The target is the bacterial small ribosomal subunit protein uS5.

Target sequence: MQRQQRGQRDRNRDREQESNEIESVVNIRRVAKTVAGGRRFTFNALMVVGDGDGRVGMGQGRAGEVPDAIRKGSSNAKRNMISVPRNGTTIPQQIVSKYDGAKVLLKPAAPGTGVRAGAAVRAVIEAAGIKDILTKSLGSANHTNIVRATLKGLQQMRALPERNPKGNSASKDEAPKDETLGDQTSDASQEEAQ

Starting binder: DDEEYFEKAKEYLLEFLKKKKDGKAIAKRWLENAKEEKAKIKEFKEKAGDDPYKQEEYDDELYDAEKMIELFEELIEKVDQ

This is the structural model for those sequences.
Amino acid sequence: MQRQQRGQRDRNRDREQESNEIESVVNIRRVAKTVAGGRRFTFNALMVVGDGDGRVGMGQGRAGEVPDAIRKGSSNAKRNMISVPRNGTTIPQQIVSKYDGAKVLLKPAAPGTGVRAGAAVRAVIEAAGIKDILTKSLGSANHTNIVRATLKGLQQMRALPERNPKGNSASKDEAPKDETLGDQTSDASQEEAQ
Amino acid sequence: DDEEYFEKAKEYLLEFLKKKKDGKAIAKRWLENAKEEKAKIKEFKEKAGDDPYKQEEYDDELYDAEKMIELFEELIEKVDQ
Repeated sequence: MQRQQRGQRDRNRDREQESNEIESVVNIRRVAKTVAGGRRFTFNALMVVGDGDGRVGMGQGRAGEVPDAIRKGSSNAKRNMISVPRNGTTIPQQIVSKYDGAKVLLKPAAPGTGVRAGAAVRAVIEAAGIKDILTKSLGSANHTNIVRATLKGLQQMRALPERNPKGNSASKDEAPKDETLGDQTSDASQEEAQ
Repeated sequence: DDEEYFEKAKEYLLEFLKKKKDGKAIAKRWLENAKEEKAKIKEFKEKAGDDPYKQEEYDDELYDAEKMIELFEELIEKVDQ
């Protein structure tokens, strides 16, 4: 009978930490296909989940009923969270990212600029905790691919700003993929990304 | 059967939105997304020409987009009630 005691010692602290998770239902759409015997329907929910502090993921849930699609999408987003490099309240560098027809430009912005983005990009940016950024969506209007392009671009940014123009040797330290290589990246991406 | 699933989706989403501070704004965003998608599907359908397989696929996608627009319009109307 100890259930109701769980909040007594930390009632004023735990609530604030649990509210850090940001969940967005970015889009809900219906997919129907005519098959033998009638039409088959699924709902697709595009979810973005983040901690507002540099971690964000997206997930797509497909199910015959919307609640199931949302739950699946949220679970998938939580399992596929990435760490996003940030420079203060913005991103460290400009990038153009492409995914399957979607093309998204992400540009650093000065403090106080705010988030300038359409809904799909904004969901990712805000869930990641980026406060200042300029973005432009330059391709497909497919919200799923826009979210994927945004995450891809954020993930591809270097976490380390270029520090000293040490001449030619600093960049030559080569992180060719050979030694640090596919062993790690293919291993990790292969297990969770599916 | 499909209408039953749409009614269940509508009931769930209405309850979901009523629990949100900005539920009406969320539904309006979903409606905007569905309208944009419908417009893009129409554009792709016109560009596909006489390909009967692509025309059928786009008609299915248009049907789905139209049903979602109707659903979101209903949510927007009812979320304040």

All structures and binding outcomes here come from prediction, and none has been measured.

## Step 1

D64I+M68N changes two residues on the binder's third helix: D64 rests against target R30, and M68 against target I28 and R29. Against the starting design, it likely loses heavily on binding. No reliable pose emerges, and either mutation could be responsible.

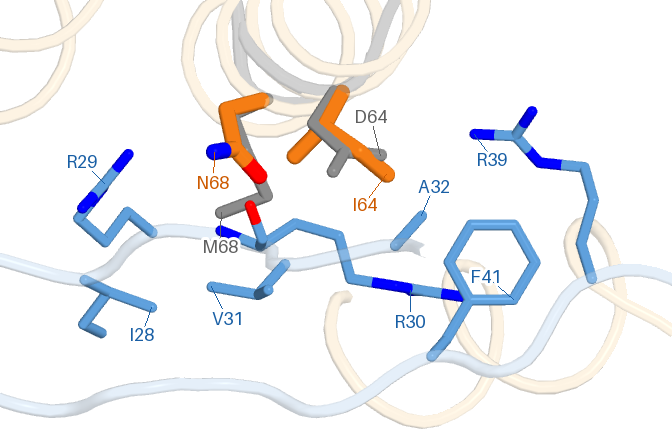
D64I and M68N, overlaid on the earlier pose near target I28, R29 and R30, with old side chains gray, new ones orange and target residues blue. In every panel, a dashed line is a polar contact in that particular model; the text counts only contacts that most of the models share.

## Step 2

E57P+M68F replaces a third-helix glutamate with no stable target contact, along with the same methionine. The variant is predicted to bind worse. Its placement is uncertain; proline may disrupt the helix, or the rigid ring may fit poorly.

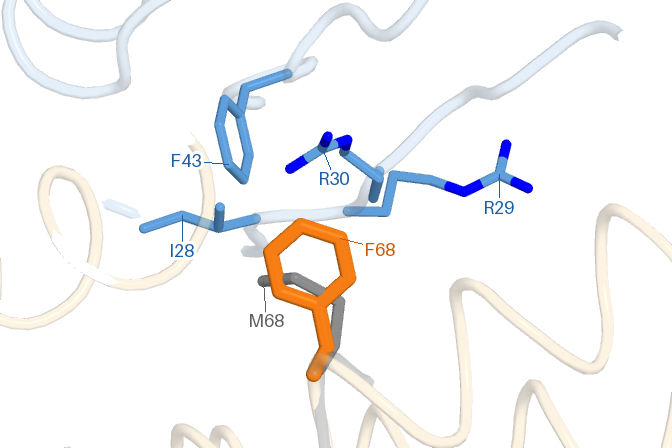
M68F, overlaid on the earlier pose near target I28, R29, R30 and F43.

## Step 3

F6L+D64I alters two residues that lean on target R30, from the first and third helices. We expect a large loss in affinity, and the pose is unresolved. Both D64I variants fare badly, which suggests that a bulky, branched side chain does not suit this spot.

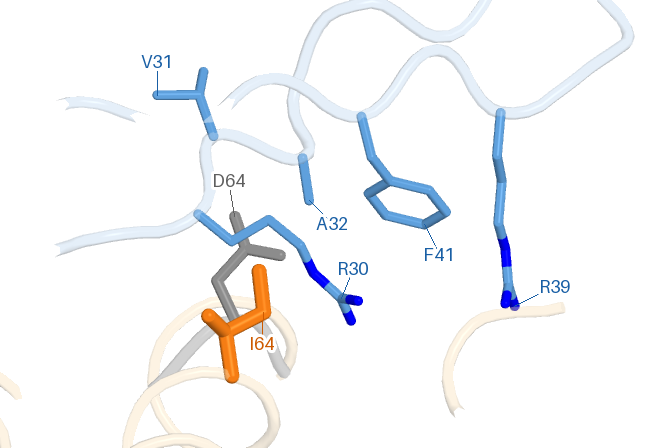
D64I beside target R30, R39 and F41.

## Step 4

A9V+D60S enlarges a first-helix alanine tucked against target F43 and V66, and removes a third-helix salt bridge to target R39. The pair likely loses to the starting design on binding. Without a dependable pose, crowding and lost charge pairing are both plausible.

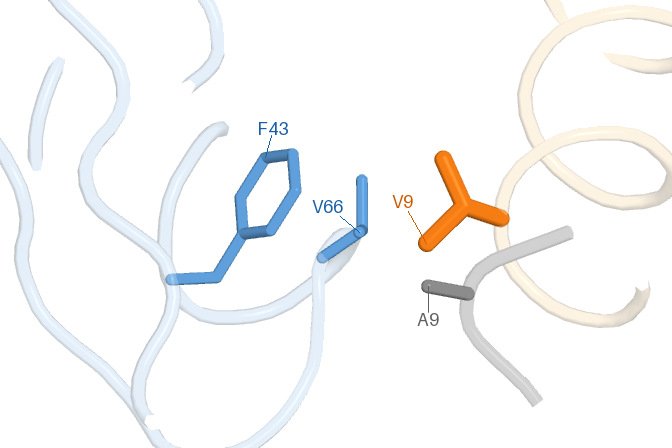
A9V beside target F43 and V66.

## Step 5

Y12F+R29W changes first-helix Y12, which lies on target V66 and P67, and the binder's second-helix R29, which touches target A119. The interface is predicted to bind better, and this becomes the current lead.

F12 keeps both contacts and adds target I70, while W29 spreads over target V26, A119 and A120. Binder N33 gains a hydrogen bond to target H143, though binder A9 and K40 lose touch with target V66 and A141, respectively. Both mutations put less polar groups against nonpolar surface, which may explain the gain, but their shares cannot be separated.

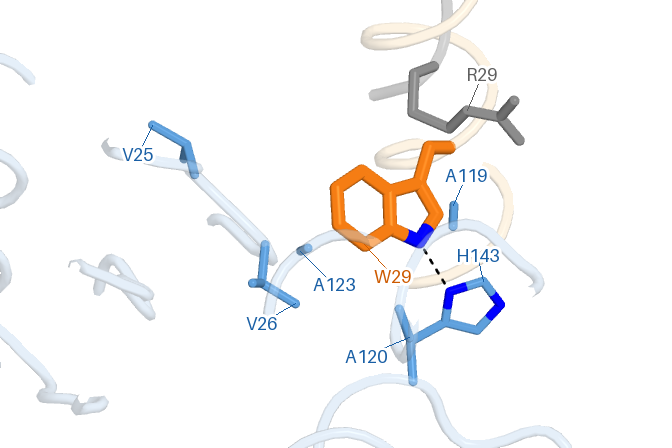
R29W beside target V26, A119 and A120.

## Step 6

F12L+E36Q swaps the ring on target V66, P67 and I70 for leucine, and neutralizes a second-helix glutamate that grazes target A141. Predicted affinity falls far below the current lead's, with no credible pose. E36 makes so little contact that the lost ring is the likelier cause.

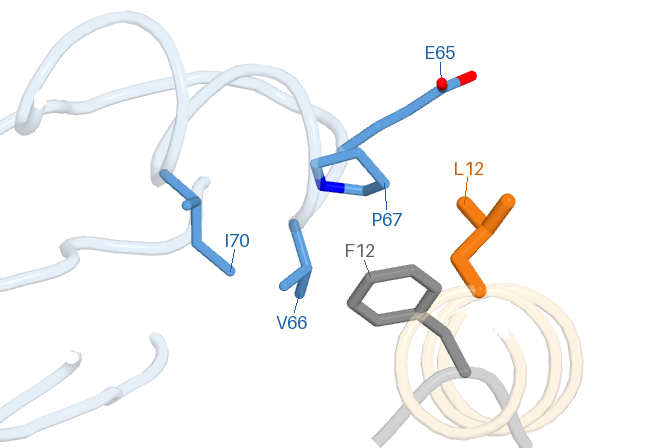
F12L beside target V66, P67 and I70.

## Step 7

F6Y+N33T changes F6, against target R30, and N33, which hydrogen-bonds to target H143 and the V26 backbone. It likely ties with the current lead on binding.

Y6 makes no lasting contact, and T33 keeps the H143 bond but loses the backbone one. Meanwhile binder D64 bonds to the backbone of target A32 and binder K67 meets target R30, perhaps offsetting those losses.

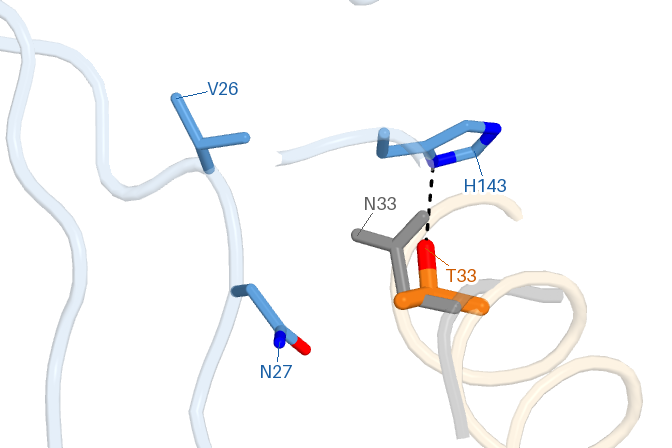
N33T beside target V26, N27 and H143.

## Step 8

F12I+E36W again replaces the ring on the target's V66 patch and the peripheral glutamate. The variant is predicted to bind far worse and cannot be placed with confidence. Isoleucine may not cover the patch as a flat ring does, although the added tryptophan could also interfere.

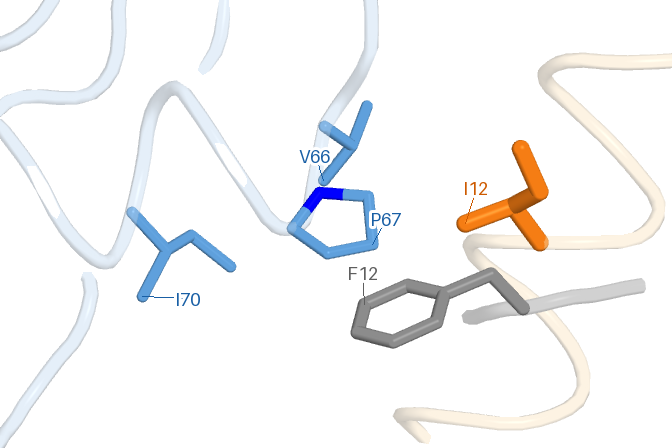
F12I beside target V66, P67 and I70.

## Step 9

F6Q+F12M removes the first-helix rings that meet target R30 and the V66 patch. We expect a large drop in affinity, and no convincing pose appears. Flexible methionine may be no substitute for the ring at 12, though F6Q could contribute.

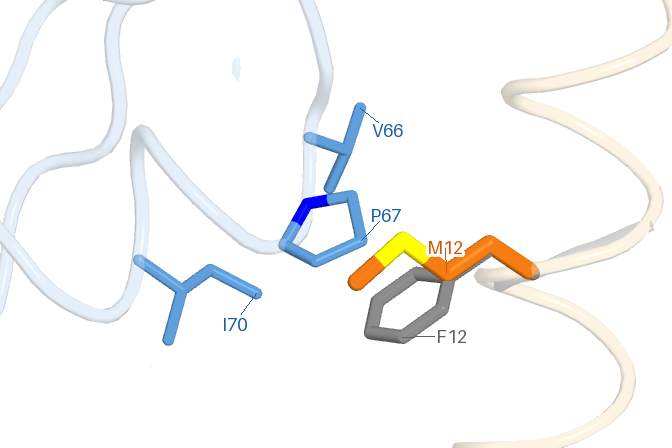
F12M, overlaid on the earlier pose near target V66, P67 and I70.

## Step 10

D2A+K40A trims first-helix D2, salt-bridged to target R30, and second-helix K40, which just brushes target N142. Against the current lead, it likely loses on binding. A2 now touches target F41, and A40 only skims target A141. The missing salt bridge seems the most probable cost.

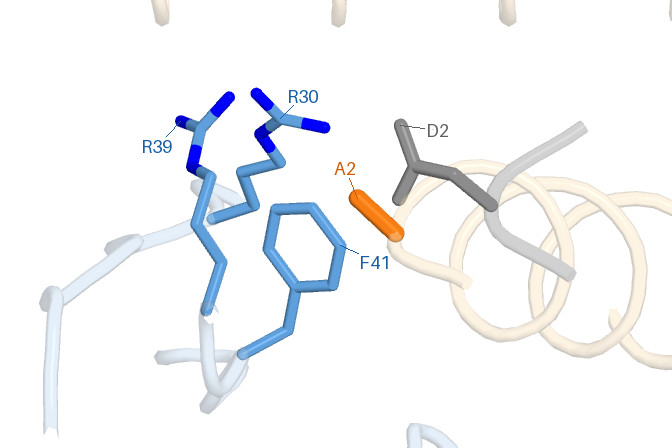
D2A beside target R30, R39 and F41.

## Step 11

F6L+W29R shrinks the ring on target R30 and restores arginine where tryptophan covers target V26, A119 and A120. Predicted binding is essentially unchanged, so the current lead stays.

L6 still meets target R30, and binder A9 regains target V66. Binder R29 keeps only A119 and sits near the like charge of target R122. Either tryptophan matters little here, or leucine compensates for its loss.

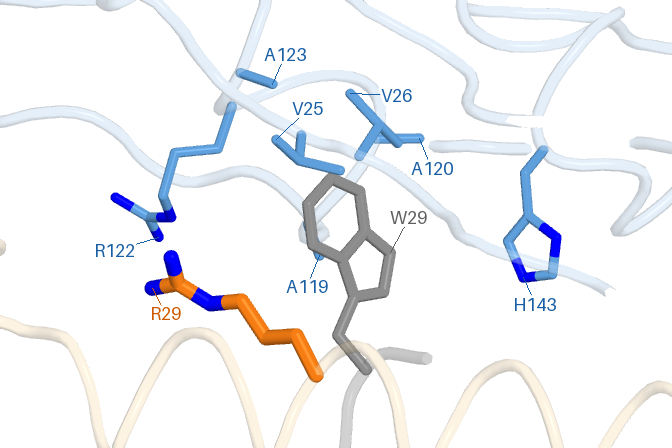
W29R beside target V26, A119, A120 and R122.

## Step 12

D2W+A9N replaces the aspartate paired with target R30 and the alanine against target F43. The computed affinity drops sharply, and the pose is undetermined. Besides the lost charge, asparagine may be too large and polar for a hydrophobic contact.

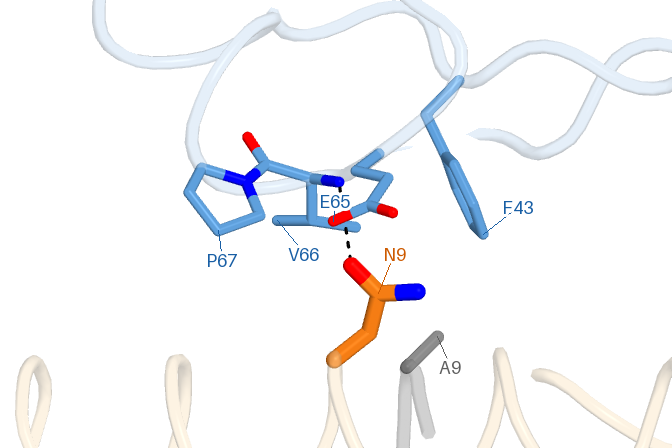
A9N beside target F43 and V66.

## Step 13

F6Y+F72L changes the ring on target R30 and a third-helix ring that barely reaches target I28. It likely loses to the current lead on binding.

Y6 hardly meets R30 and L72 makes no consistent contact, while binder D2 picks up target F41. Since F6Y was tolerated alongside N33T, F72L is the stronger suspect, possibly through the binder's own packing.

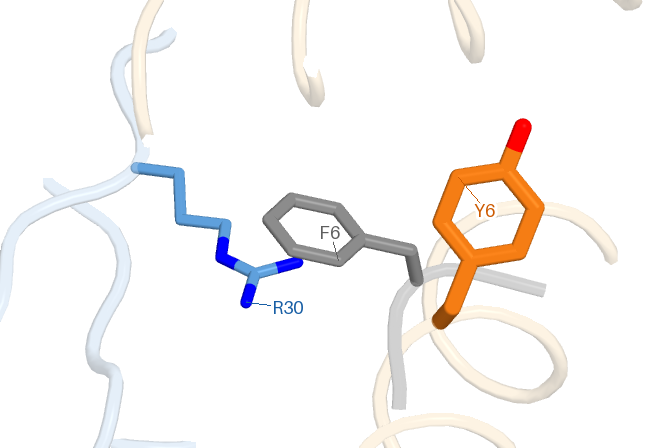
F6Y beside target R30.

## Step 14

F12L+E36D revisits the ring on target V66, P67 and I70, and shortens the glutamate near target A141. The interface is predicted to bind much worse, with no trustworthy pose. Every nonaromatic replacement at 12 has come with a large loss, whatever its partner, which points to a need for the ring.

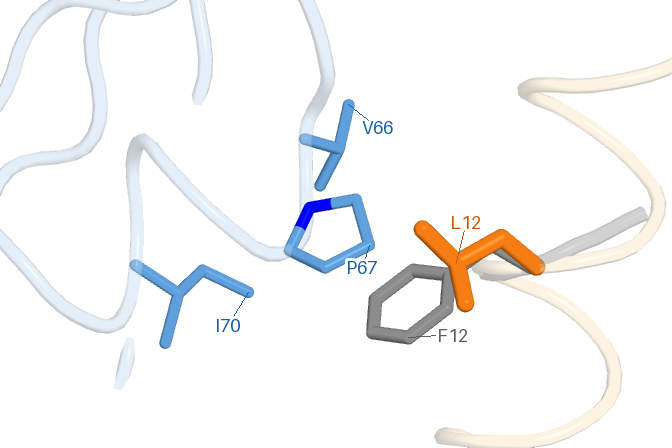
F12L, overlaid on the earlier pose near target V66, P67 and I70.

## Step 15

F6L+D64A changes F6, which lies against target R30, and D64, which in the current lead forms a salt bridge with it. We expect a large gain in affinity, and this becomes the current lead.

L6 shifts to target F43, A64 packs against target R30 and F41, and binder E37 adds packing against target R29. A small side chain at 64 may let the helix settle closer, which would also explain the trouble with isoleucine. F6L gave no net gain in its earlier pairings, so alanine probably matters, though it is never tried alone.

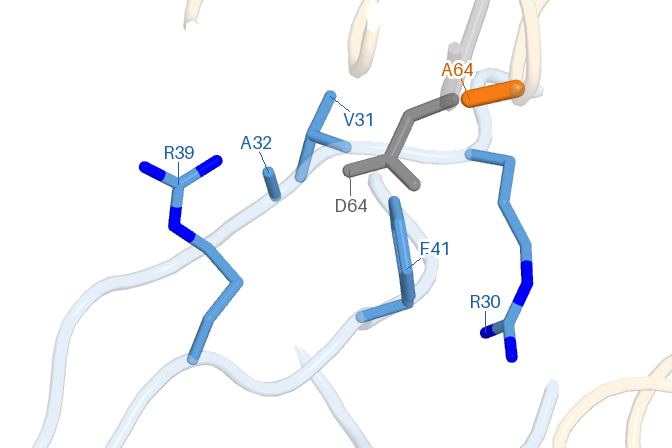
D64A beside target R30 and F41.

## Step 16

D2E+Y63W lengthens the acid paired with target R30 and enlarges a third-helix ring on target F41. It likely ties on binding and is not carried forward. E2 keeps the salt bridge and touches F41, and W63 also stays on F41, so the chemistry appears conserved.

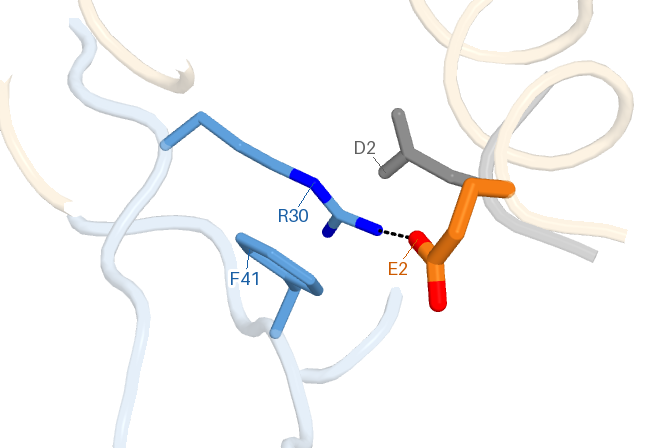
D2E beside target R30 and F41.

## Step 17

W29I+W30E removes both second-helix tryptophans. W29 covers target V26, A119 and A120, while W30 packs against target V25 and I28 and hydrogen-bonds to the V25 backbone. The variant is predicted to bind far worse and has no reliable pose. Position 29 has already tolerated arginine, so the likelier problem is a charge replacing W30 on a hydrophobic strand.

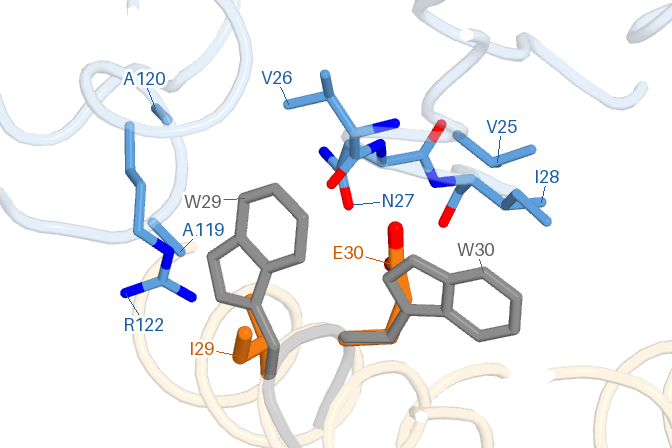
W29I and W30E, overlaid on the earlier pose near target V25, V26, I28 and A119.

## Step 18

A25G+W29N changes a second-helix alanine with no persistent target contact and the tryptophan over target V26, A119 and A120. Predicted affinity rises above the current lead's, and both mutations are kept.

G25 still makes no stable contact, and N29 touches only A119. Binder N33 gains a hydrogen bond to target N27, while binder M68 leaves target I28. The contacts do not clearly explain the gain, though the helix may reseat slightly.

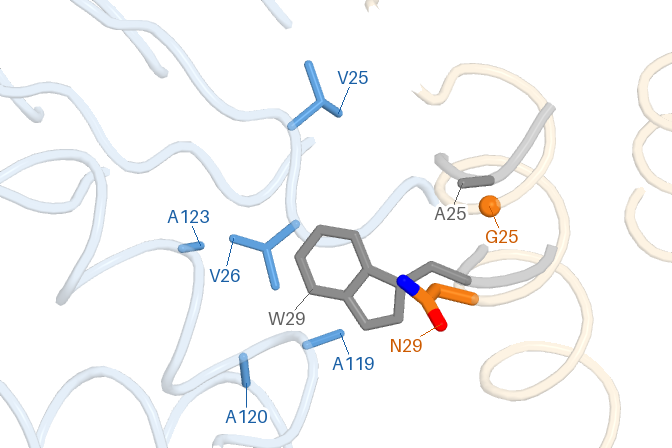
A25G and W29N near target V26, A119 and A120.

## The final design

The best design is the one from step 18, carrying F6L+Y12F+A25G+R29N+D64A. It is predicted to bind far better than the starting design, with a confidently modelled interface.

Final binder: DDEEYLEKAKEFLLEFLKKKKDGKGIAKNWLENAKEEKAKIKEFKEKAGDDPYKQEEYDDELYAAEKMIELFEELIEKVDQ

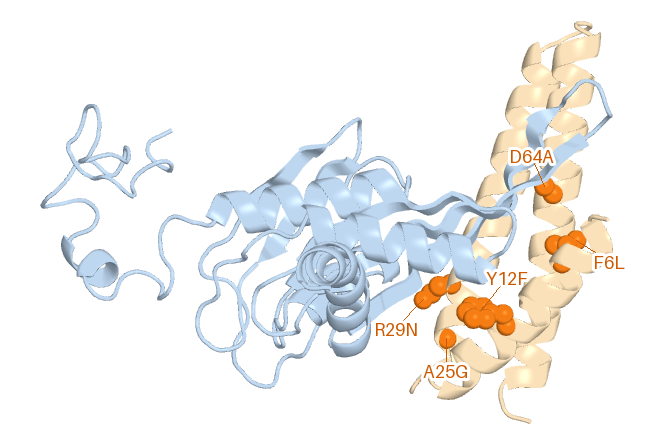
The final complex, with the target pale blue, the binder pale orange and the side chains that differ from the start as orange spheres.

## What the target wants

The predictions favor a hydrophobic center. Binder position 12 wants an aromatic ring on target V66, P67 and I70, with phenylalanine in the best design. Binder L13, F16 and W30 together cover target V25 and I28, and W30 adds a backbone hydrogen bond. Alanine suits both position 9, against target F43 and V66, and position 64, against target R30 and F41, with binder Y63 and M68 packing alongside.

Around that center, the favored design pairs binder D2, E37 and D60 with target R30, R29 and R39, respectively, and binder K8 with target E65. Binder N33 hydrogen-bonds to target N27 and H143. Positions 6 and 29 are more permissive, and neither needs a large ring.

The predictions argue against nonaromatic residues at 12, larger ones at 9, isoleucine at 64, a charge at 30 and removal of the acid at 2. Because every mutation came with a partner, each of these preferences remains an inference.